An exposed helical surface poses a mixed chemical problem: a binder must cover its aromatic and aliphatic side chains while compensating nearby polar groups for the water they lose. The site on the putative ribosomal N-acetyltransferase YdaF, from the Terrabacteria group, was of this kind.

Target sequence: MIDEKEFPVIETKRLVLDRITTENQYTLFKYWSDEIVTKYMNIVPIKTIDEVKSMISFFNELFYKNEAVRWGIFRKEDNLLIGTCGFNSGLQEDSFIGRIGCDLYHEFWGKGFMKEALQNLIDYGFENFGVTRIEAYAMKENVNSERLLNKLGFTREGLLREHGIYKGELHDEYIFSVLKKEWK

Starting minibinder, 66 residues: MSERQRRLVDQYLLNAKVLADVYSHRIEEDGGQAEEYLEEFREDLRDAFLEFRRALREAIEEEARQ

Modelled complex:
């Protein structure tokens, strides 16, 4: 028997971070089939609704297993799903390191939404998961993610050669981190 | 119409629009497969409508019992 886990909702000034459900499948179909959005994501562009349903089911499975959590980023003014973010690891009892990831549909870039979401996500993670270090990986070429992580107070720790697989190809990644004792 | 029912309608309209956006873009990129993309669009839109109809009927029935 699987115990029902209450999904953590995080509110910000303009956003609600909440569970992704199949009600969101068509919007995610648009977002994750877009070459601009998926350029620096570790996924192949989605071709079918069934692939989106599988991804949503996978996120929910990982959450129930206490292995990961993925929030939909919903804009308060119109309840529109604009992206996703979450912890890919760090939820388990003896974990001290969390790893985060995110995506935002390109229409919503440049408005401070991702910074707002990640600030609150990181607050939540340090307060609720027992982690003392949060990591983010970004393709070397992903300068926008580097700028965002720097604005959030992350430290770039180095280049990991051929560390990520993106669209079937090996790529270099920068590793960024922030420590709980640094975080305000 | 209740807020729940209005939300379901707005969600369906959004779903239909995003499906049209995806398939119109694919046709623009590869017009040689336009008929296949139109059929996929028709099927996905039909599924979206059926899901919406079921949800709306359920909401109406539940709210009538309250």
């Amino acid at each position: 028997m699987i115990d029902e886990k209450e999904f953590p909702v995080i509110e910000t000034k303009r956003l609600v971070l909440d569970r992704i459900t199949t009600e969101n499948q068509y919007t995610l179909f648009k977002y994750w089939s877009d070459e601009i959005v998926t350029k620096y994501m570790n996924i192949v562009p989605i071709k079918t609704i069934d692939e989106v349903k599988s991804m949503i089911s996978f996120f929910n499975e990982l959450f129930y297993k206490n292995e990961a959590v993925r929030w939909g980023i919903f804009r308060k003014e119109d309840n529109l799903l604009i992206g996703t973010c979450g912890f890919n690891s760090g939820l388990q009892e003896d974990s001290f390191i969390g790893r985060i990831g995110c995506d935002l549909y390109h229409e919503f870039w440049g408005k401070g939404f991702m910074k707002e979401a990640l600030q609150n996500l990181i607050d939540y993670g340090f307060e609720n998961f027992g982690v003392t270090r949060i990591e983010a990986y970004a393709m070397k070429e992903n300068v926008n993610s580097e700028r965002l992580l720097n604005k959030l107070g992350f430290t770039r720790e180095g280049l990991l050669r051929e560390h990520g697989i993106y669209k079937g190809e090996l790529h270099d990644e920068y590793i960024f981190s922030v420590l709980k004792k640094e975080w305000k | 119409m209740s807020e729940r029912q209005r939300r379901l309608v707005d969600q369906y309209l959004l779903n239909a629009k995003v499906l049209a956006d995806v398939y119109s873009h694919r046709i623009e990129e590869d017009g040689g497969q336009a008929e296949e993309y139109l059929e996929e669009f028709r099927e996905d839109l039909r599924d979206a409508f059926l899901e919406f109809r079921r949800a709306l009927r359920e909401a109406i029935e539940e709210e009538a019992r309250q």

All structures and binding effects described here were computed, and experiments might show something different.

The target presented Y26, F29 and K30 on a helix, with I46, K47, I49 and L80 around them. The binder's first helix laid N15, V18, L19, V22 and Y23 across the central trio, while its D21 formed a salt bridge with target K30. At either end, binder L14 met target L80, and binder R26 reached the backbone of target I46 and K47. From the second helix, A48 and E51 contacted target Y26. This design was the first reference, and each variant was built on and compared with the best design so far.

## Variant 1: H25K

The H25K variant was predicted to bind more tightly and became the reference. On the first helix, H25 had made no stable contact with the target, whereas K25 formed a salt bridge with target D34. Lysine's longer reach and more dependable positive charge probably let it engage this peripheral carboxylate.

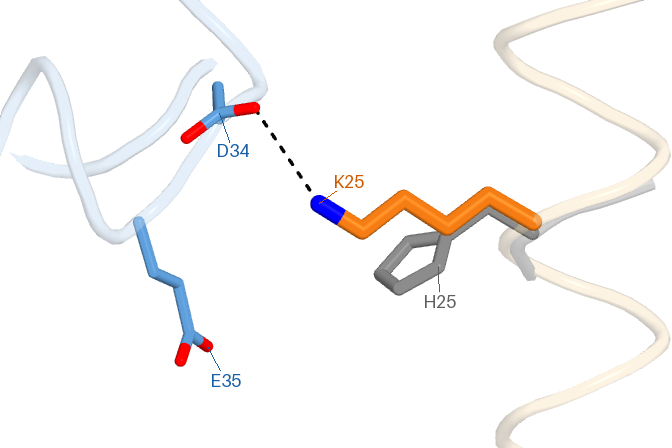
H25K near target D34 and E35, with the old side chain in gray, the new one in orange and target residues in blue. Each close-up shows one of several predicted models, with close polar atoms joined by dashes; only those that persist from model to model count as bonds in the text.

## Variant 2: D47W + E51Q

With D47W + E51Q, the binder was predicted to bind far more weakly. On the second helix, D47 had grazed target Y26 and E51 had hydrogen-bonded to it. The variant could not be placed reliably on the target. A bulky indole may have crowded the tyrosine, or the amide may have been a poorer acceptor than the carboxylate, but the two effects could not be separated.

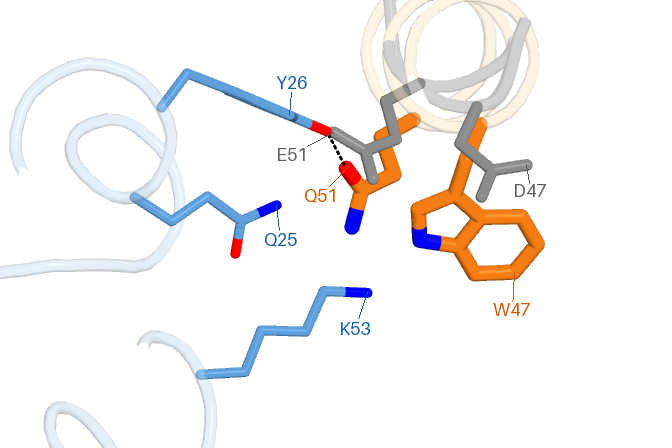
D47W + E51Q with target Q25, Y26 and K53.

## Variant 3: R26V

R26V gave a design predicted to bind much more weakly. The arginine had lain against target F29 and K47 and hydrogen-bonded to the K47 backbone. Valine, short and without a side-chain donor, kept only the packing against K47. The binder also shifted, separating its D21 from target K30 and its V18 from target Y26. Binder D44 gained contact with target I49, but binder E29 and E40 approached the like charges of target E35 and D50. Arginine thus appeared to help hold the whole interface in register.

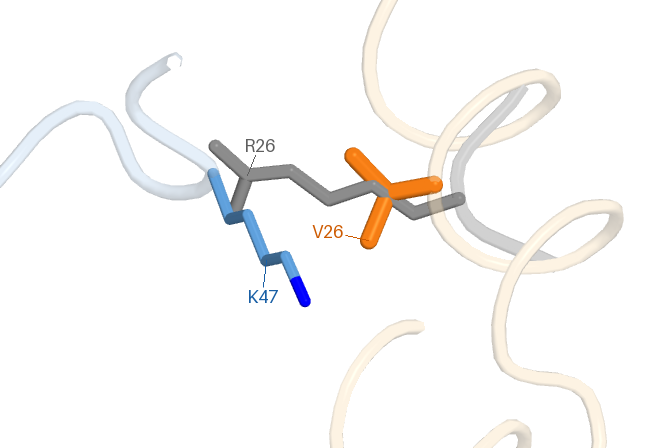
R26V beside target K47, with the old binder superimposed on the new pose.

## Variant 4: V22Y + D47V

The pair V22Y + D47V was predicted to bind far more weakly than the reference. V22 had sat in the middle of the interface against target F29 and K30, while D47 lay at the edge of target Y26. No dependable complex emerged. Tyrosine may have been too large for the valine's place, although a cost from D47V could not be excluded.

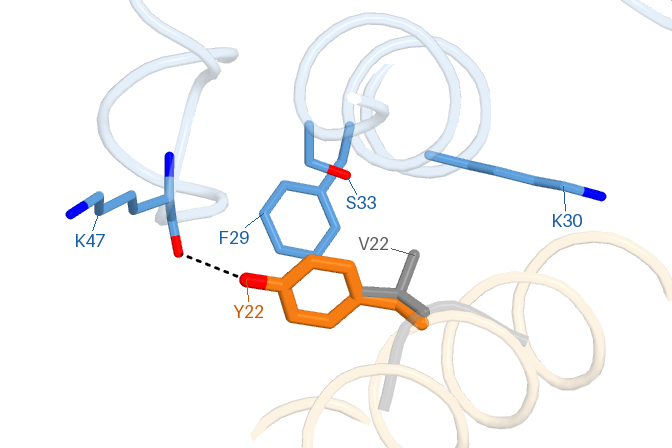
V22Y among target F29, K30, S33 and K47.

## Variant 5: V18D

V18D left predicted binding about the same, and the reference was retained. Like valine, the aspartate rested against target Y26 and K30, and it added a hydrogen bond to target T27 and a salt bridge with K30. These gains may only have repaid the cost of stripping water from a carboxylate.

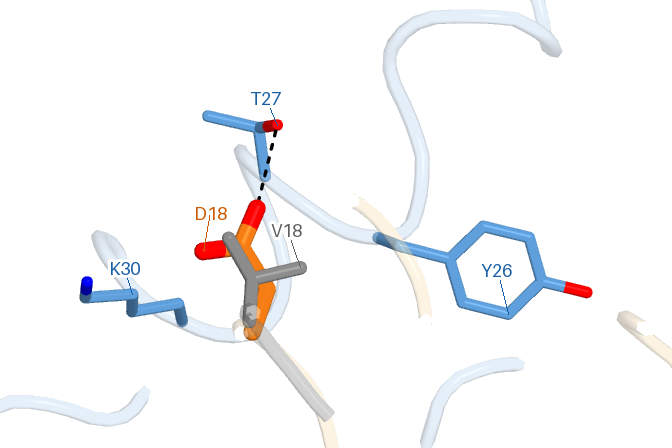
V18D with target Y26, T27 and K30.

## Variant 6: Y23E + D47S

Carrying Y23E + D47S, the binder was expected to bind much more weakly. Its Y23 had packed against target F29, and its D47 had only brushed target Y26. The variant's position on the target was uncertain. Putting a charge in place of a ring beside phenylalanine was a plausible cause, but serine arrived in the same step.

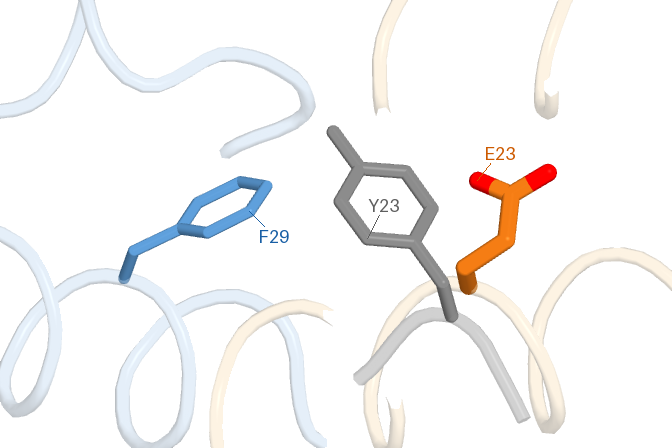
Y23E beside target F29.

## Variant 7: L19R + D47M

L19R + D47M produced a variant predicted to bind far more weakly. L19 had touched both target rings, Y26 and F29, whereas D47 was marginal to the site. Burying a long, charged arginine there could have been costly, though with two substitutions and no trustworthy bound structure this remained an inference.

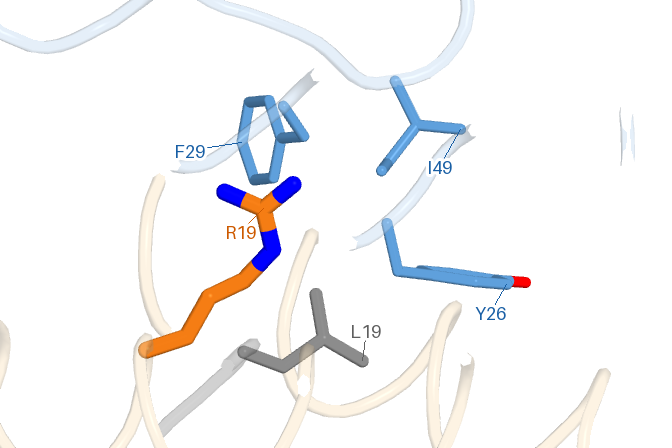
L19R near target Y26, F29 and I49, with the variant superimposed on the earlier design's pose.

## Variant 8: N15Q

After N15Q, the design was predicted to bind much more weakly. N15, on the first helix, had packed against target Y26, and the glutamine variant found no well-defined binding mode. Since the substitution kept the amide and added just one methylene, the fit beside this tyrosine seemed sensitive to side-chain length.

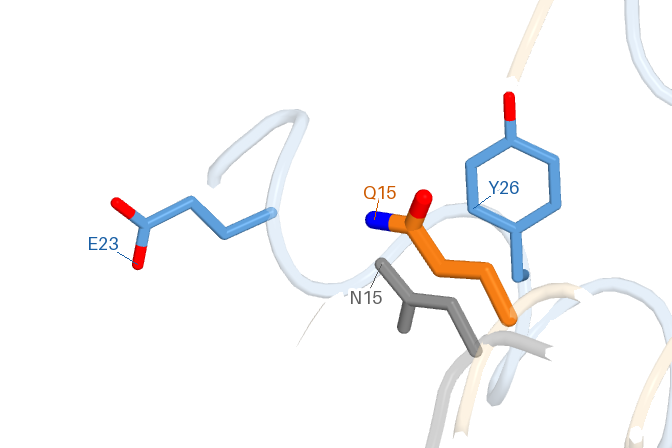
N15Q with target E23 and Y26.

## Variant 9: Y23M

The Y23M variant was predicted to bind more weakly. The binder's tyrosine had leaned on target F29, but methionine kept no lasting contact with the target. Hydrophobicity alone was apparently insufficient: a flat, rigid ring probably met the phenylalanine better than a flexible chain could.

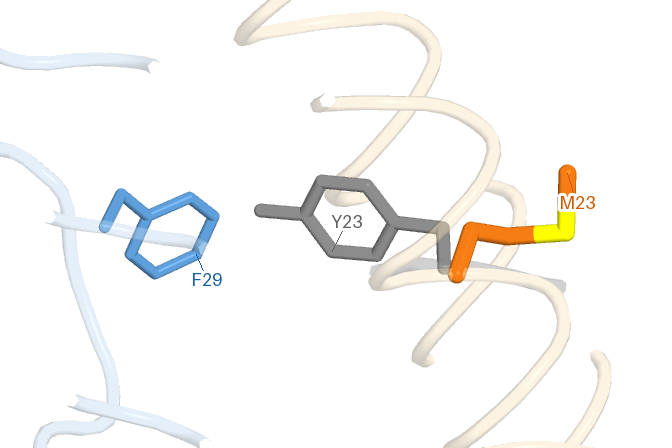
Y23M beside target F29.

## Variant 10: D44E

With D44E, the binder was expected to bind more weakly. On the second helix, D44 had skimmed target Y26, F29 and I49. Glutamate packed against I49, but target Y26 lost its hydrogen bonds to binder E51 and to the backbone of binder A48. The longer acid may have gained one contact by disturbing the seating of the helix.

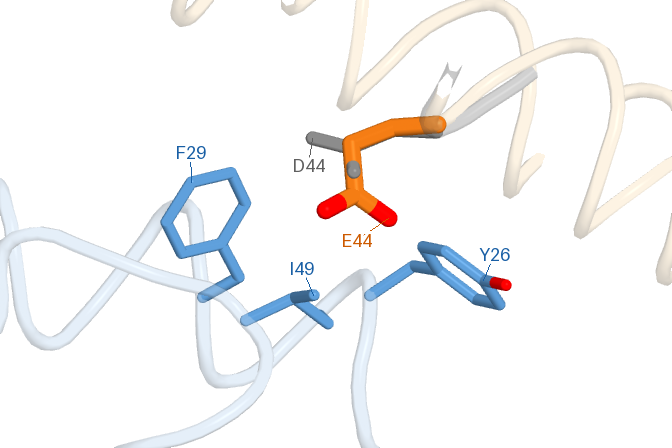
D44E with target Y26, F29 and I49.

## Variant 11: A48V + E51Q

The combination A48V + E51Q was predicted to bind far more weakly. Both original residues had engaged target Y26, A48 through packing and a backbone hydrogen bond, and E51 through a hydrogen bond of its own. No reliable arrangement was found for the variant. Branched valine may have needed more room than was available, but E51Q, shared with variant 2, could equally have been responsible.

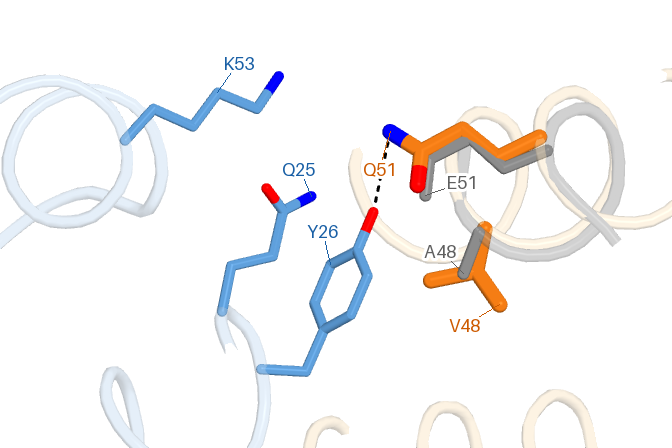
A48V + E51Q with target Q25, Y26 and K53.

## Variant 12: V18L

V18L was predicted to bind about as tightly as the reference and was not carried forward. Leucine preserved the packing against target Y26 and K30 and extended it to T27. Elsewhere, binder R26 gained a hydrogen bond to target S33, while the binder's A48 backbone lost its bond to target Y26. These small exchanges seemed to cancel.

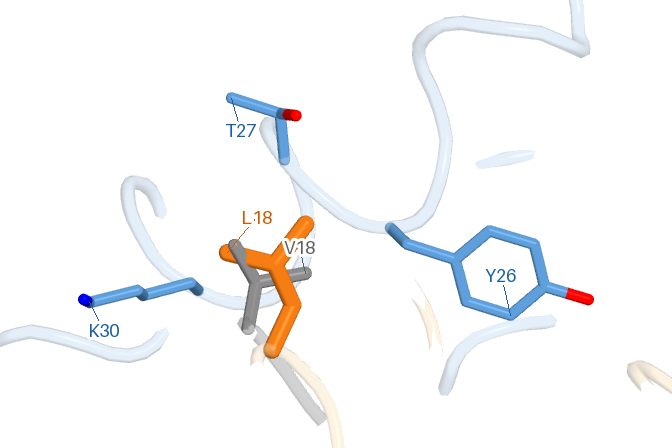
V18L with target Y26, T27 and K30.

## Variant 13: V18R + E51D

V18R + E51D yielded a design predicted to bind much more weakly. V18 had contacted target Y26 and K30, and E51 had hydrogen-bonded to that tyrosine. The new complex was too uncertain to interpret. Arginine might have been repelled by K30, and the shorter aspartate might have fallen short of Y26, but neither substitution was tested alone.

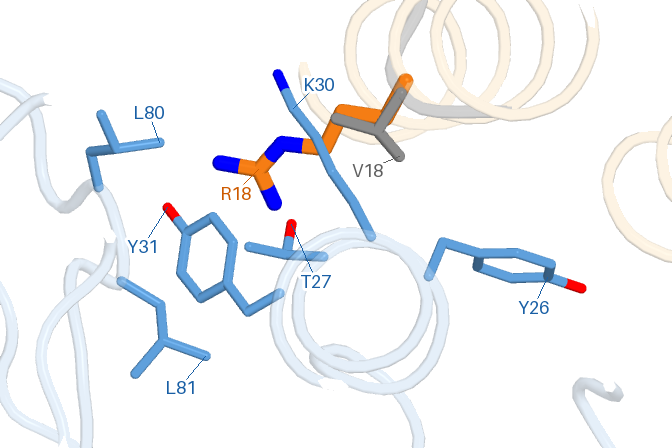
V18R near target Y26, T27, K30 and L80, with the variant overlaid on the earlier design's pose.

## Variant 14: D47T

Predicted binding was essentially unchanged by D47T, so the reference stood. Threonine touched target Y26 as lightly as aspartate had, although the hydrogen bond between that tyrosine and the binder's A48 backbone disappeared. The charge at binder position 47 therefore seemed dispensable. This cast some suspicion on the partner substitutions in the earlier pairs, without showing that every residue would fit here.

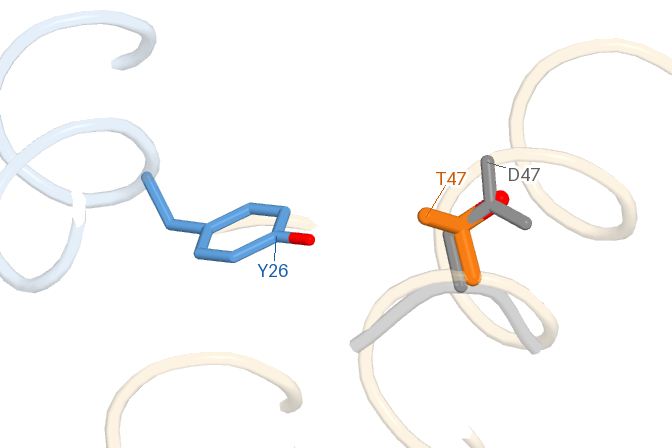
D47T beside target Y26.

## Variant 15: D44Y

With D44Y, the binder was predicted to bind more tightly, and this substitution joined H25K in the reference. Where aspartate had made only glancing contacts, tyrosine packed against target F29 and I49 and hydrogen-bonded to the I49 backbone. It probably succeeded where glutamate had not because its ring could cover a nonpolar patch while its hydroxyl offered a polar partner.

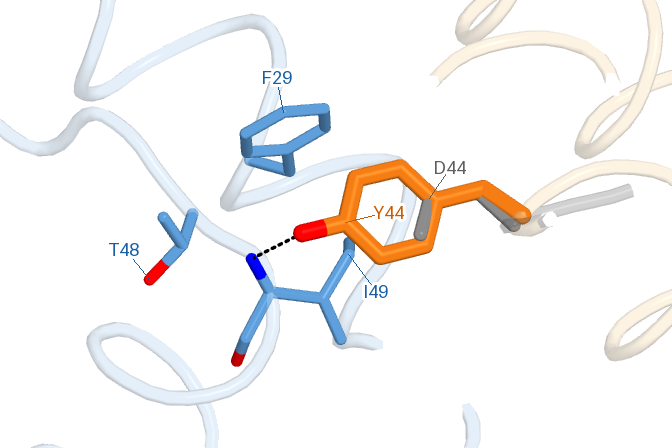
D44Y with target F29, T48 and I49.

## Variant 16: R26E

The R26E variant was predicted to bind far more weakly than the new reference. Arginine's packing against target F29 and K47 and its hydrogen bond to the K47 backbone all vanished, and glutamate established nothing in their place. Together with R26V, this suggested that the position needed both length and a hydrogen-bond donor.

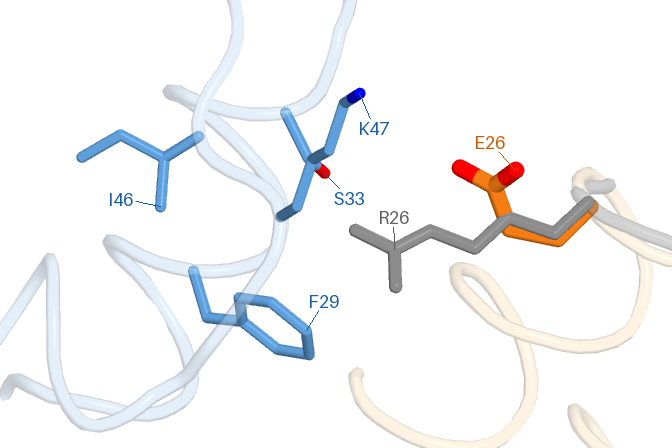
R26E with target F29, S33, I46 and K47.

## Variant 17: V18N + E28R

V18N + E28R was predicted to bind more tightly, and both substitutions entered the reference. Asparagine gave up valine's contact with target Y26, stayed against K30 and hydrogen-bonded to T27, perhaps at a lower desolvation cost than aspartate had paid. Binder position 28 made no persistent target contact before or after, and binder K25 lost its salt bridge with target D34. The contacts did not fully explain the gain, and neither substitution could be credited alone.

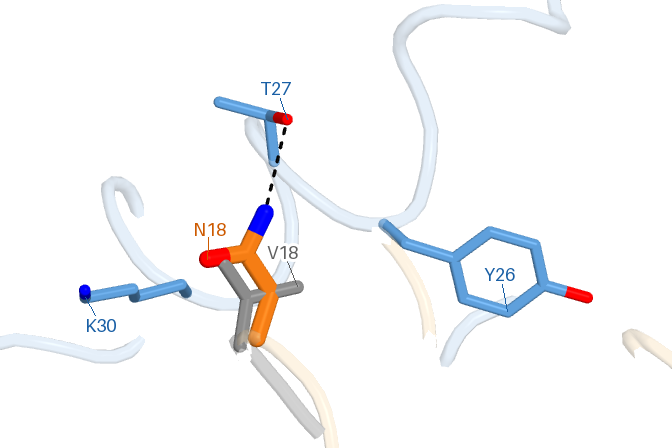
V18N with target Y26, T27 and K30.

## Variant 18: L14K

After L14K, the design was expected to bind more weakly, and leucine was kept. Both side chains packed against target L80, so the contacts alone did not account for the difference. Branched, uncharged leucine was presumably the better match for this nonpolar loop residue.

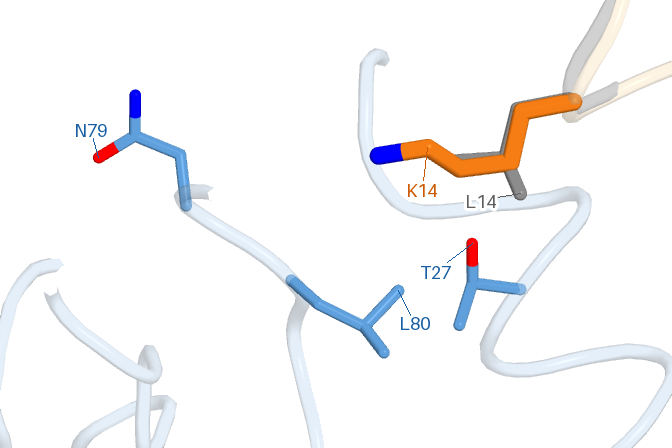
L14K with target T27, N79 and L80.

## The resulting design and the site's preferences

The best design was variant 17, which carried V18N + H25K + E28R + D44Y. It was predicted to bind far more tightly than the starting binder, with a confidently modelled interface.

Final sequence: MSERQRRLVDQYLLNAKNLADVYSKRIREDGGQAEEYLEEFREYLRDAFLEFRRALREAIEEEARQ

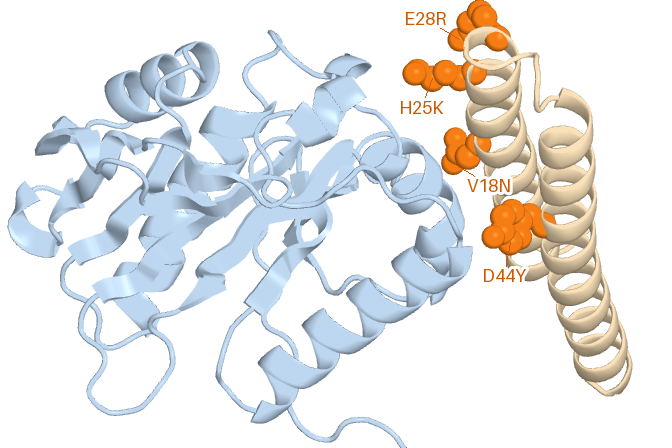
The final complex, with the target in pale blue, the binder in pale orange and the side chains that differ from the start as orange spheres.

The predictions favored a closely fitted cover for target Y26 and F29, made of binder N15, a nonpolar L19, compact V22 and A48, and an aromatic Y23. They also favored leucine at position 14 against target L80, and tyrosine at 44 spanning target F29 and I49.

Polar contacts framed this center. Binder R26, reaching the backbone of the target's I46 and K47 loop, tolerated neither replacement tried, and binder D21 paired with target K30. Position 18 accepted valine, leucine or aspartate, and asparagine was favored in company with R28. Lysine at 25 helped when introduced, although its salt bridge did not persist.

The predictions argued against shortening R26 or reversing its charge, lengthening N15 or D44 by a methylene, removing the ring at 23, and placing lysine at 14. Less certainly, because the evidence came from paired substitutions, they also discouraged extra bulk at 22 or 48, arginine at 18 or 19, and replacement of E51.